Designing a nanobody against the protein component of ribonuclease P

A surface that mixes hydrocarbon with charge poses a problem for any binder. Covering nonpolar side chains releases water and is generally favorable, but covering a charged group strips away water that a polar partner must replace. The site considered here, on the ribonuclease P protein component from Alphaproteobacteria, had both kinds of chemistry, with alanine, proline, valine and tyrosine lying among arginines, lysines and acidic residues.

The target sequence: MDIQTIKKRRDFLKGNNAPYAAMPSVVVQSYLRTDEVVKTDDSIMMGITCSKKVGNAVTRNRAKRRLREAGKIVLKGIGLKKTNYIFIARKAVTVKVRFTELCNDIEVGIKTIHEREAGQ

The starting nanobody (VHH): QVQLQESGGGLVQAGGSLRLSCAASGTLSINAIMGWYRQAPGKEREFVATIVYDGRSGYADSVKGRFTISRDNAKNTVYLQMNSLKPEDTAVYYCAVEDYPYGVSEYWGQGTQVTVSS

Co-folded model of the target and the binder:
Amino acid sequence: MDIQTIKKRRDFLKGNNAPYAAMPSVVVQSYLRTDEVVKTDDSIMMGITCSKKVGNAVTRNRAKRRLREAGKIVLKGIGLKKTNYIFIARKAVTVKVRFTELCNDIEVGIKTIHEREAGQ
Amino acid sequence: QVQLQESGGGLVQAGGSLRLSCAASGTLSINAIMGWYRQAPGKEREFVATIVYDGRSGYADSVKGRFTISRDNAKNTVYLQMNSLKPEDTAVYYCAVEDYPYGVSEYWGQGTQVTVSS
Repeated sequence: MDIQTIKKRRDFLKGNNAPYAAMPSVVVQSYLRTDEVVKTDDSIMMGITCSKKVGNAVTRNRAKRRLREAGKIVLKGIGLKKTNYIFIARKAVTVKVRFTELCNDIEVGIKTIHEREAGQ
Repeated sequence: QVQLQESGGGLVQAGGSLRLSCAASGTLSINAIMGWYRQAPGKEREFVATIVYDGRSGYADSVKGRFTISRDNAKNTVYLQMNSLKPEDTAVYYCAVEDYPYGVSEYWGQGTQVTVSS
């Protein structure tokens, strides 16, 4: 299943009202795309938020690369159809932790949101 | 608006221990991430430890095994237990909070001095 990229600013902004799961190296948002418009796109979509507070352009680009690669790995395993996932970089931590820790934090964050929505 | 108050710094002999505390005023969401950073003279501020609401934590390599971060959610307070202190741990230690209720809010304390003598 291919992981698509969130492109539109509106779709990032919808995440502000979505559930969050805060993990040591990443903050995860996700929301199901509602189909009030007739859309047949079942894709899993991923976006990265990396504010200027994370660092200079070099640091922000590194954070984005790490989150994109880790996000693709995790979402291929547990991503839900018709769902937008947004990963928010954290100052210092996102670029410094081992890649396996970043993947684990993303996975736990996603599972936490899924469990909350399932009414555990 | 959140304000942070650090305490617990001071002078300690190498090998000794200190416990830092930081109380946050105001309301924090369950997505609030608390942490400690430090800055030695002439160096940039560096990450020390971070903790999320459910207690999951992360540490800089230089302090793993010696420092323990914890938080009391009822008191909106984060702690840093510092054991086996070394002279290179000498720095101003800053408490920080990132809160995600509707976006990223970042708050910093004014810092507390930790000095480790040989």

All structures and outcomes here were computed, and none came from a binding measurement. Residues are numbered sequentially along each chain, not by an antibody numbering scheme.

In the starting model, the nanobody's CDR1 placed N31 against target Y20, and I33 against target A22 and R90. In CDR2, T50, V52 and R56 gathered around target P24, with T50 also hydrogen bonding to target R90. Framework residue F47 rested on target V93. In CDR3, E98 formed a salt bridge with target R90, and Y100 lay against target Y20 and V27. A script chose the mutations, and each was made in the working design, meaning the best design up to that point, and compared with it.

1. G58L, in CDR2, gave a predicted gain. Glycine, having no side chain, had only grazed target P24, whereas leucine lay against P24, S25 and V97, all in target loops. Proline and valine offer hydrocarbon surfaces, so the gain plausibly came from covering them, although replacing glycine also restricts a flexible backbone. L58 was carried forward in the working design.

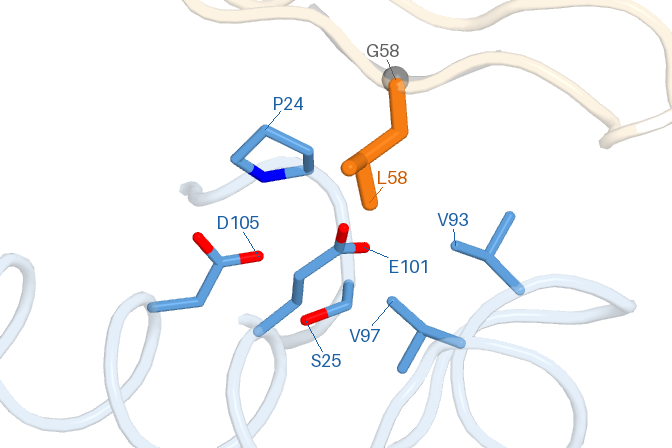
G58L near target P24, S25, V93, V97, E101 and D105, with the old side chain in gray, the new one in orange and target residues in blue. Only one of the repeated predictions is pictured each time, with dashes for its possible hydrogen bonds; the text follows the consensus of the predictions, so the two can differ.

2. With E98Q, in CDR3, predicted affinity was lower. Glutamine has nearly the shape of glutamate but no charge, and the salt bridge to target R90 became a hydrogen bond. Because the contact survived in neutral form, the loss suggested that the charge itself mattered. A new salt bridge between binder K64 and target E101 did not make up the difference, and E98 stayed.

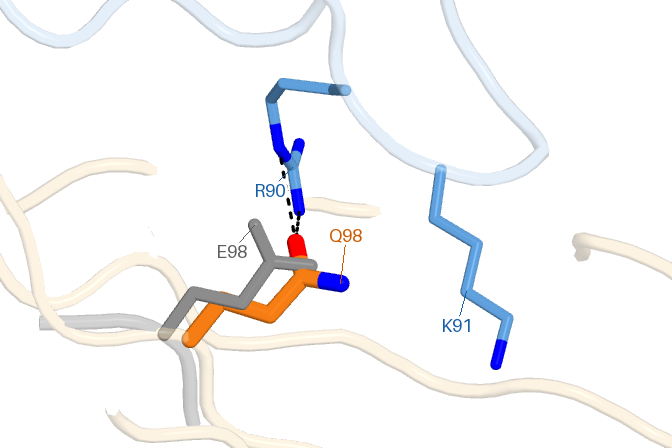
E98Q beside target R90 and K91.

3. Y102E, also in CDR3, left the ranking about the same. The tyrosine had only brushed target Y20, and the glutamate found no lasting partner on the target. Exchanging an aromatic ring for a charge is a drastic chemical step, so the flat response suggested that this side chain lay at the margin of the interface. The working design kept Y102.

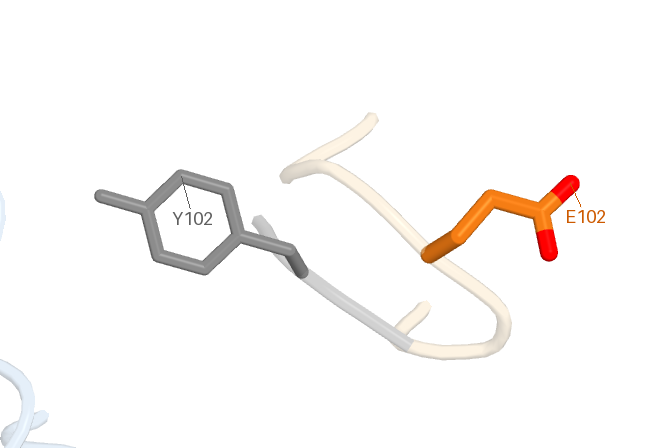
Y102E, with the old binder laid onto the new pose and no target residue close enough to be drawn.

4. E98Y produced a large predicted loss. In place of the salt bridge, the tyrosine made only glancing contact with target R90 and K91. An aromatic ring can stack against arginine, but no such close pairing appeared, and R90 was probably left without adequate compensation for its charge. Elsewhere, binder V52 lost contact with target A22, while binder D61 and K64 gained salt bridges to target R98 and E101, respectively. Those new pairs did not rescue the variant, and it was dropped.

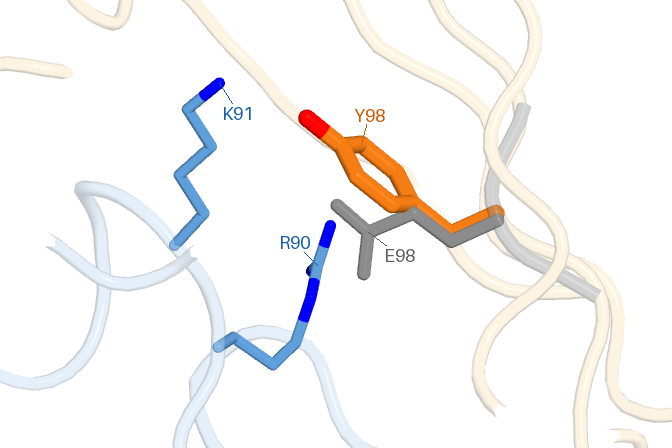
E98Y with target R90 and K91.

5. The CDR1 mutation N31D ranked worse. In the working design, asparagine sat loosely beside target Y20, A21 and A22. Aspartate pressed against Y20 and formed a hydrogen bond to it, while binder V52 lost its contact with target A22. The closer contact at position 31 did not explain the loss. One possibility was that removing water from a carboxylate beside this uncharged stretch cost more than the hydrogen bond returned. N31 was retained.

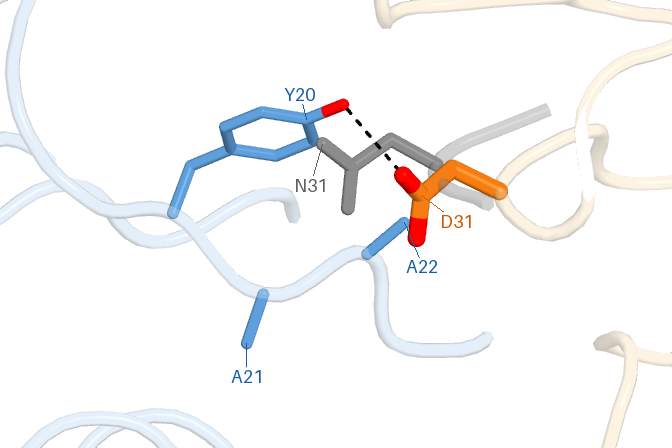
N31D next to target Y20, A21 and A22.

6. V104L, in CDR3, made no appreciable difference to predicted affinity. Valine had just reached target K53, and the longer leucine skimmed both S51 and K53 without settling against either. Extra hydrocarbon generally helps when it buries a complementary surface, and these polar neighbors apparently offered little to bury. The mutation was not kept.

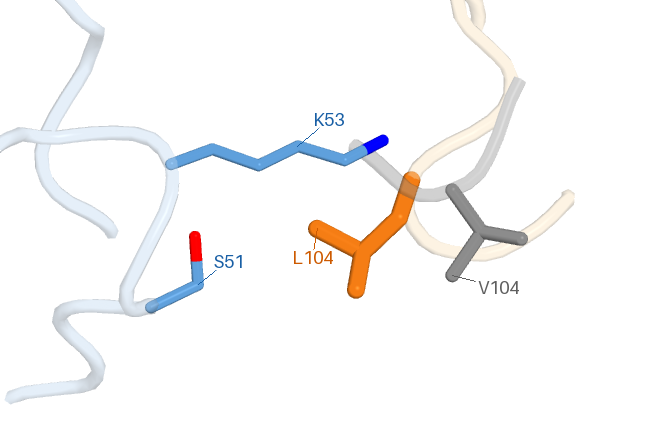
V104L near target S51 and K53.

7. Predicted affinity was far lower with V52W, in CDR2. Valine had fitted against target A22, M23 and P24, where a strand runs into a loop. With tryptophan, the complex could not be modelled with confidence, so no new contacts could be assigned. The likeliest reading was that the double ring was too large for a space that suited valine, even though both side chains are hydrophobic. V52 remained.

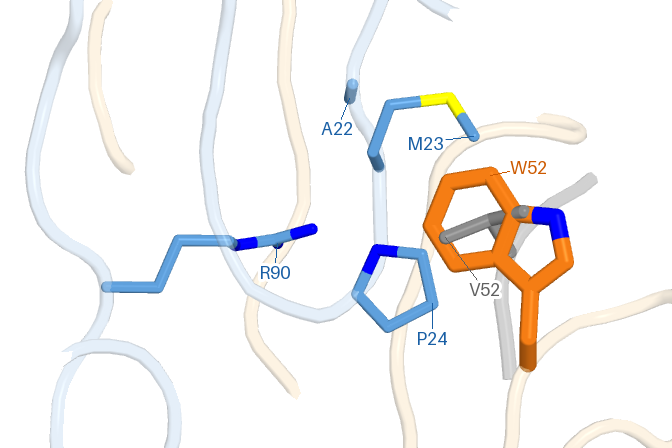
V52W with target A22, M23, P24 and R90.

8. T50I, another CDR2 mutation, brought a predicted loss. Threonine had done two jobs, touching target P24 while hydrogen bonding to target R90. Isoleucine kept the P24 contact and added one with V93, but it had no hydroxyl to offer the arginine. Binder V52 also lost contact with target A22, and binder L58 with target S25. The hydrogen bond therefore seemed worth more than the added hydrocarbon, though disturbance of the neighbors may have contributed. The working design kept T50.

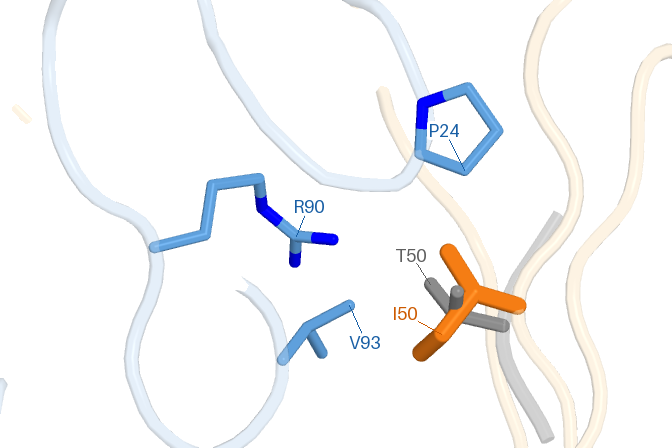
T50I among target P24, R90 and V93.

9. I33N, in CDR1, ranked far worse. Isoleucine had lain against both target A22 and R90, and asparagine held on only to R90. Binder V52 lost its contact with A22 as well, while binder K64 gained the salt bridge to target E101. An arginine has a hydrocarbon stem beneath its charged tip, and isoleucine was probably well suited to the space between that stem and the alanine. A polar amide would fill such a space poorly. I33 stayed.

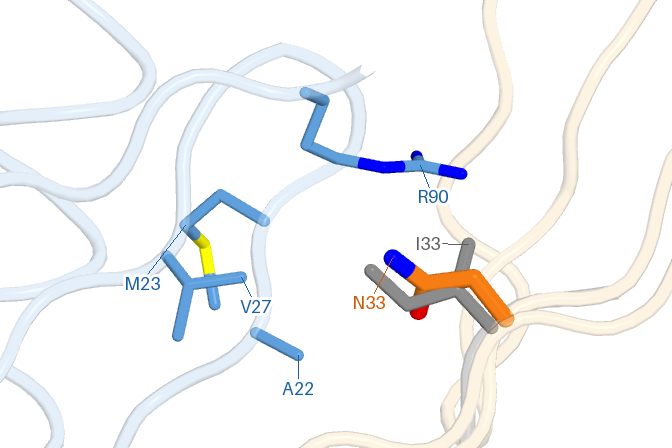
I33N with target A22, M23, V27 and R90.

10. A large predicted loss followed E98L. Leucine made only marginal contact with target R90 and could not form the salt bridge. Other contacts shifted: binder Y37 met target A92, and binder D61 and K64 paired with target R98 and E101, while binder V52 and R56 lost contact with target A22 and P24, respectively. The three replacements of E98 now formed a consistent series. Keeping a hydrogen bond to R90 came with a plain loss, and keeping no polar bond to it came with a large one. Glutamate was again retained.

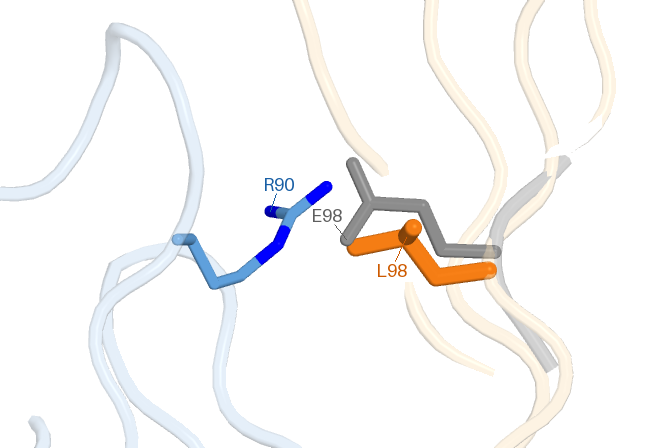
E98L beside target R90.

11. V52I ranked about level with the working design. Isoleucine touched the same target residues as valine, namely A22, M23 and P24, and a salt bridge appeared between binder D61 and target R98 with no evident benefit. Set beside the tryptophan result, this suggested that position 52 had room for one more carbon on a branched side chain, but not for a large ring. V52 was left in place.

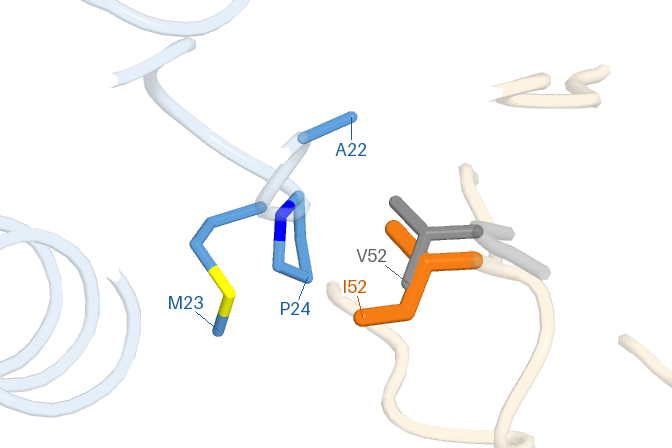
V52I against target A22, M23 and P24.

12. With L58A, predicted affinity was essentially unchanged. Leucine's close contacts with target P24, S25 and V97 gave way to light ones with P24, V93 and V97, and binder T50 gained a contact with target V93. This qualified the lesson of trial 1, since leucine's full reach was evidently not required. Perhaps even a methyl group covered enough surface, or the benefit lay partly in removing glycine's flexibility. The working design kept L58.

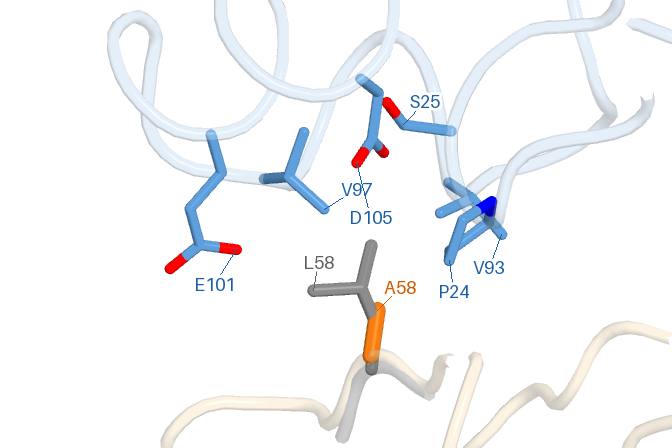
L58A near target P24, S25, V93, V97, E101 and D105.

13. S57Y, in CDR2, gave neither a predicted gain nor a loss. Serine and tyrosine alike only skirted target P24, which suggested that the added ring pointed away from the target. Binder V52 lost its contact with target A22 here too, so that contact could evidently go without a penalty and was a weak explanation for the earlier losses. The mutation was not adopted.

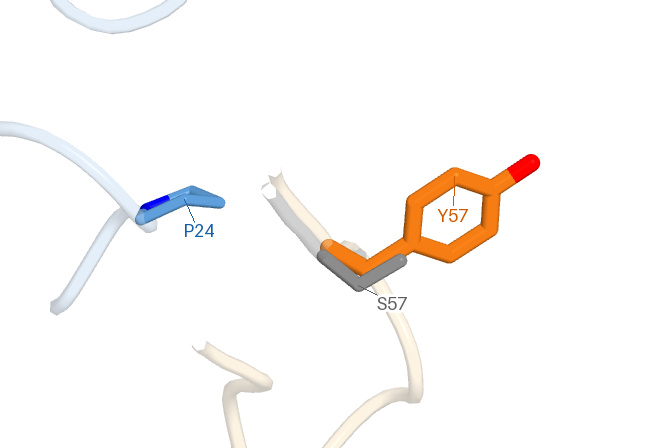
S57Y near target P24.

14. For I33R, predicted affinity fell sharply. Isoleucine's contacts with target A22 and R90 had no reliable counterpart, because the modelled placement of the nanobody became uncertain. Arginine would have brought a long, positively charged side chain next to target R90, so crowding and repulsion were both plausible causes. Together with I33N, this pointed to a preference for a compact nonpolar residue, and I33 was kept.

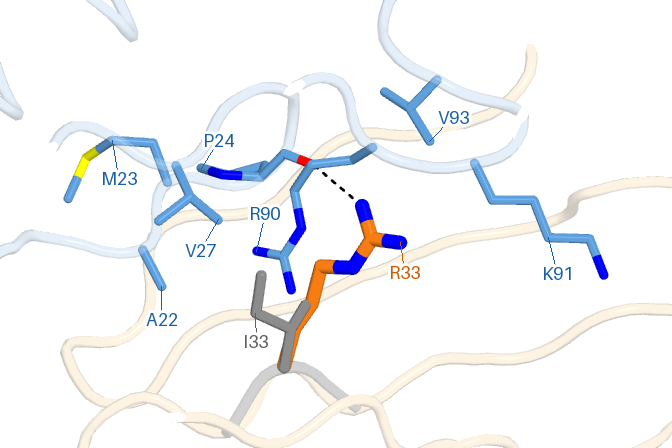
I33R with target A22, M23, P24, V27, R90, K91 and V93.

15. S57F did not shift the ranking appreciably. Phenylalanine, like serine, stayed at the fringe of target P24, and binder V52 again lost contact with target A22. The result matched that of tyrosine, so the aromatic ring seemed to find no useful surface with or without a hydroxyl. S57 remained.

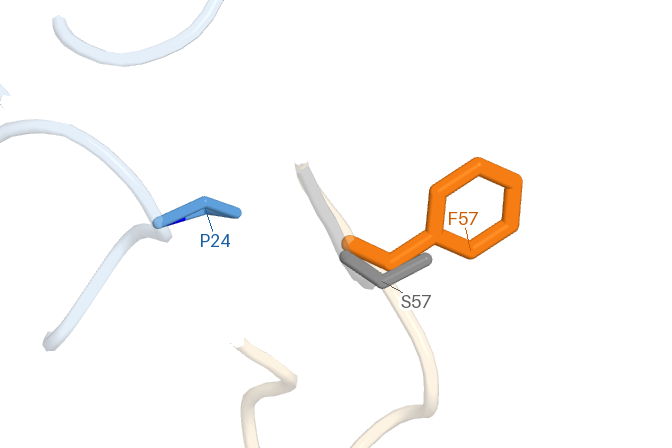
S57F near target P24.

16. Predicted affinity held steady with S57T. Threonine kept the hydroxyl and added a methyl branch, but its contact with target P24 was as faint as serine's. A small increase in bulk apparently had no more to offer here than a large one, and the working design was unchanged.

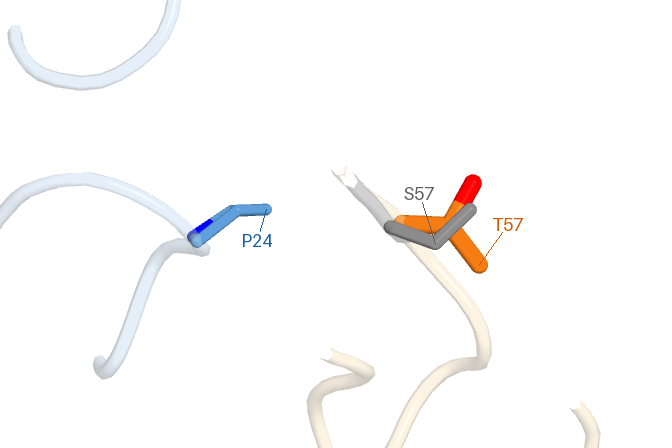
S57T near target P24.

17. S57A ranked much the same as the working design. Removing the hydroxyl left the slight contact with target P24 as it was. Small, aromatic, polar and nonpolar residues had now performed alike at position 57, which suggested that its side chain contributed little despite lying between binder R56 and L58, both of which rested on the target. Serine was kept.

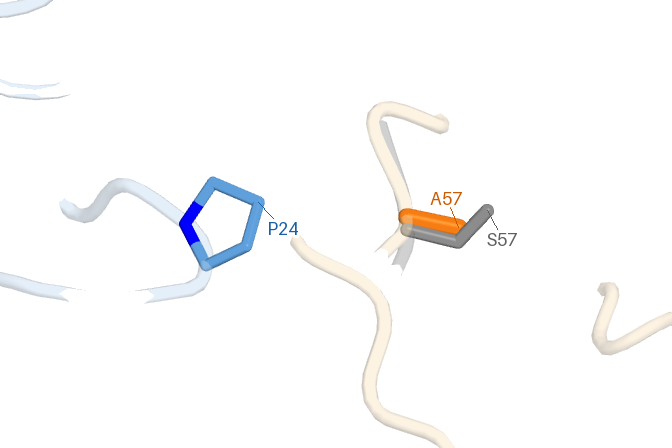
S57A near target P24.

18. With P101S, in CDR3, predicted affinity was higher. The backbone of the proline had hydrogen bonded to target Y20, whereas serine only brushed that residue. However, the backbone of binder G103 now made a hydrogen bond to Y20. Binder N31 also formed one to the backbone of Y20 and settled against target A22, as binder V52 lost its contact there. Proline's ring restricts the backbone, so removing it may have let CDR3 and the neighboring CDR1 fit better around Y20. On that reading the benefit was indirect. S101 was carried forward.

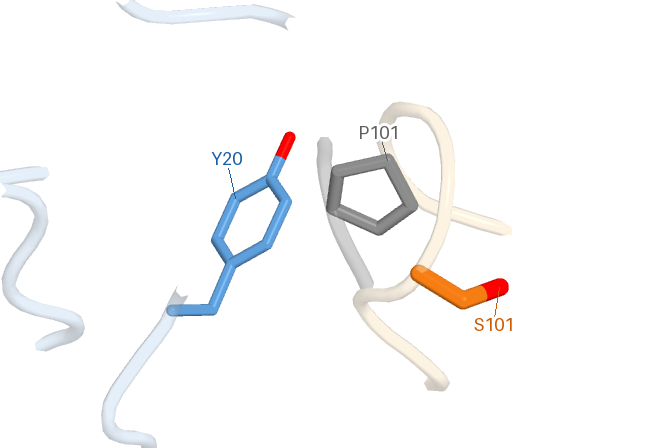
P101S beside target Y20, with the old binder laid onto the new pose.

The best design overall was G58L/P101S. It ranked far better than the starting nanobody, and its interface was predicted with confidence.

The final sequence: QVQLQESGGGLVQAGGSLRLSCAASGTLSINAIMGWYRQAPGKEREFVATIVYDGRSLYADSVKGRFTISRDNAKNTVYLQMNSLKPEDTAVYYCAVEDYSYGVSEYWGQGTQVTVSS

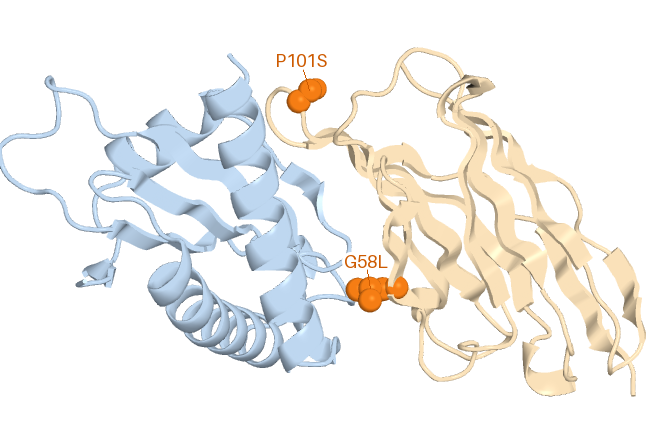
The whole final complex, with the target in pale blue, the binder in pale orange and the side chains that differ from the start as orange spheres.

For this target, the predictions favored a binder that gave R90 polar partners while covering the nonpolar surface around it. That meant a negative charge at binder position 98, supported by the threonine hydroxyl at 50. Beside target A22, M23 and P24, they favored branched nonpolar side chains of moderate size, with isoleucine at binder position 33 and valine or isoleucine at 52. Leucine at 58 was preferred to glycine, and alanine did about as well as leucine. Around target Y20, they favored neutral asparagine at binder position 31 and serine over proline at 101. Binder F47, R56 and Y100 also lay in the interface but were never varied.

The changes to avoid, on these predictions, were removing the charge at binder position 98 or the hydroxyl at 50, placing a polar or positive residue at 33, a large ring at 52, or an acid at 31. Binder positions 57, 102 and 104 tolerated the substitutions tried without any predicted gain, and added salt bridges to target R98 and E101 never made up for a weakened pairing with R90.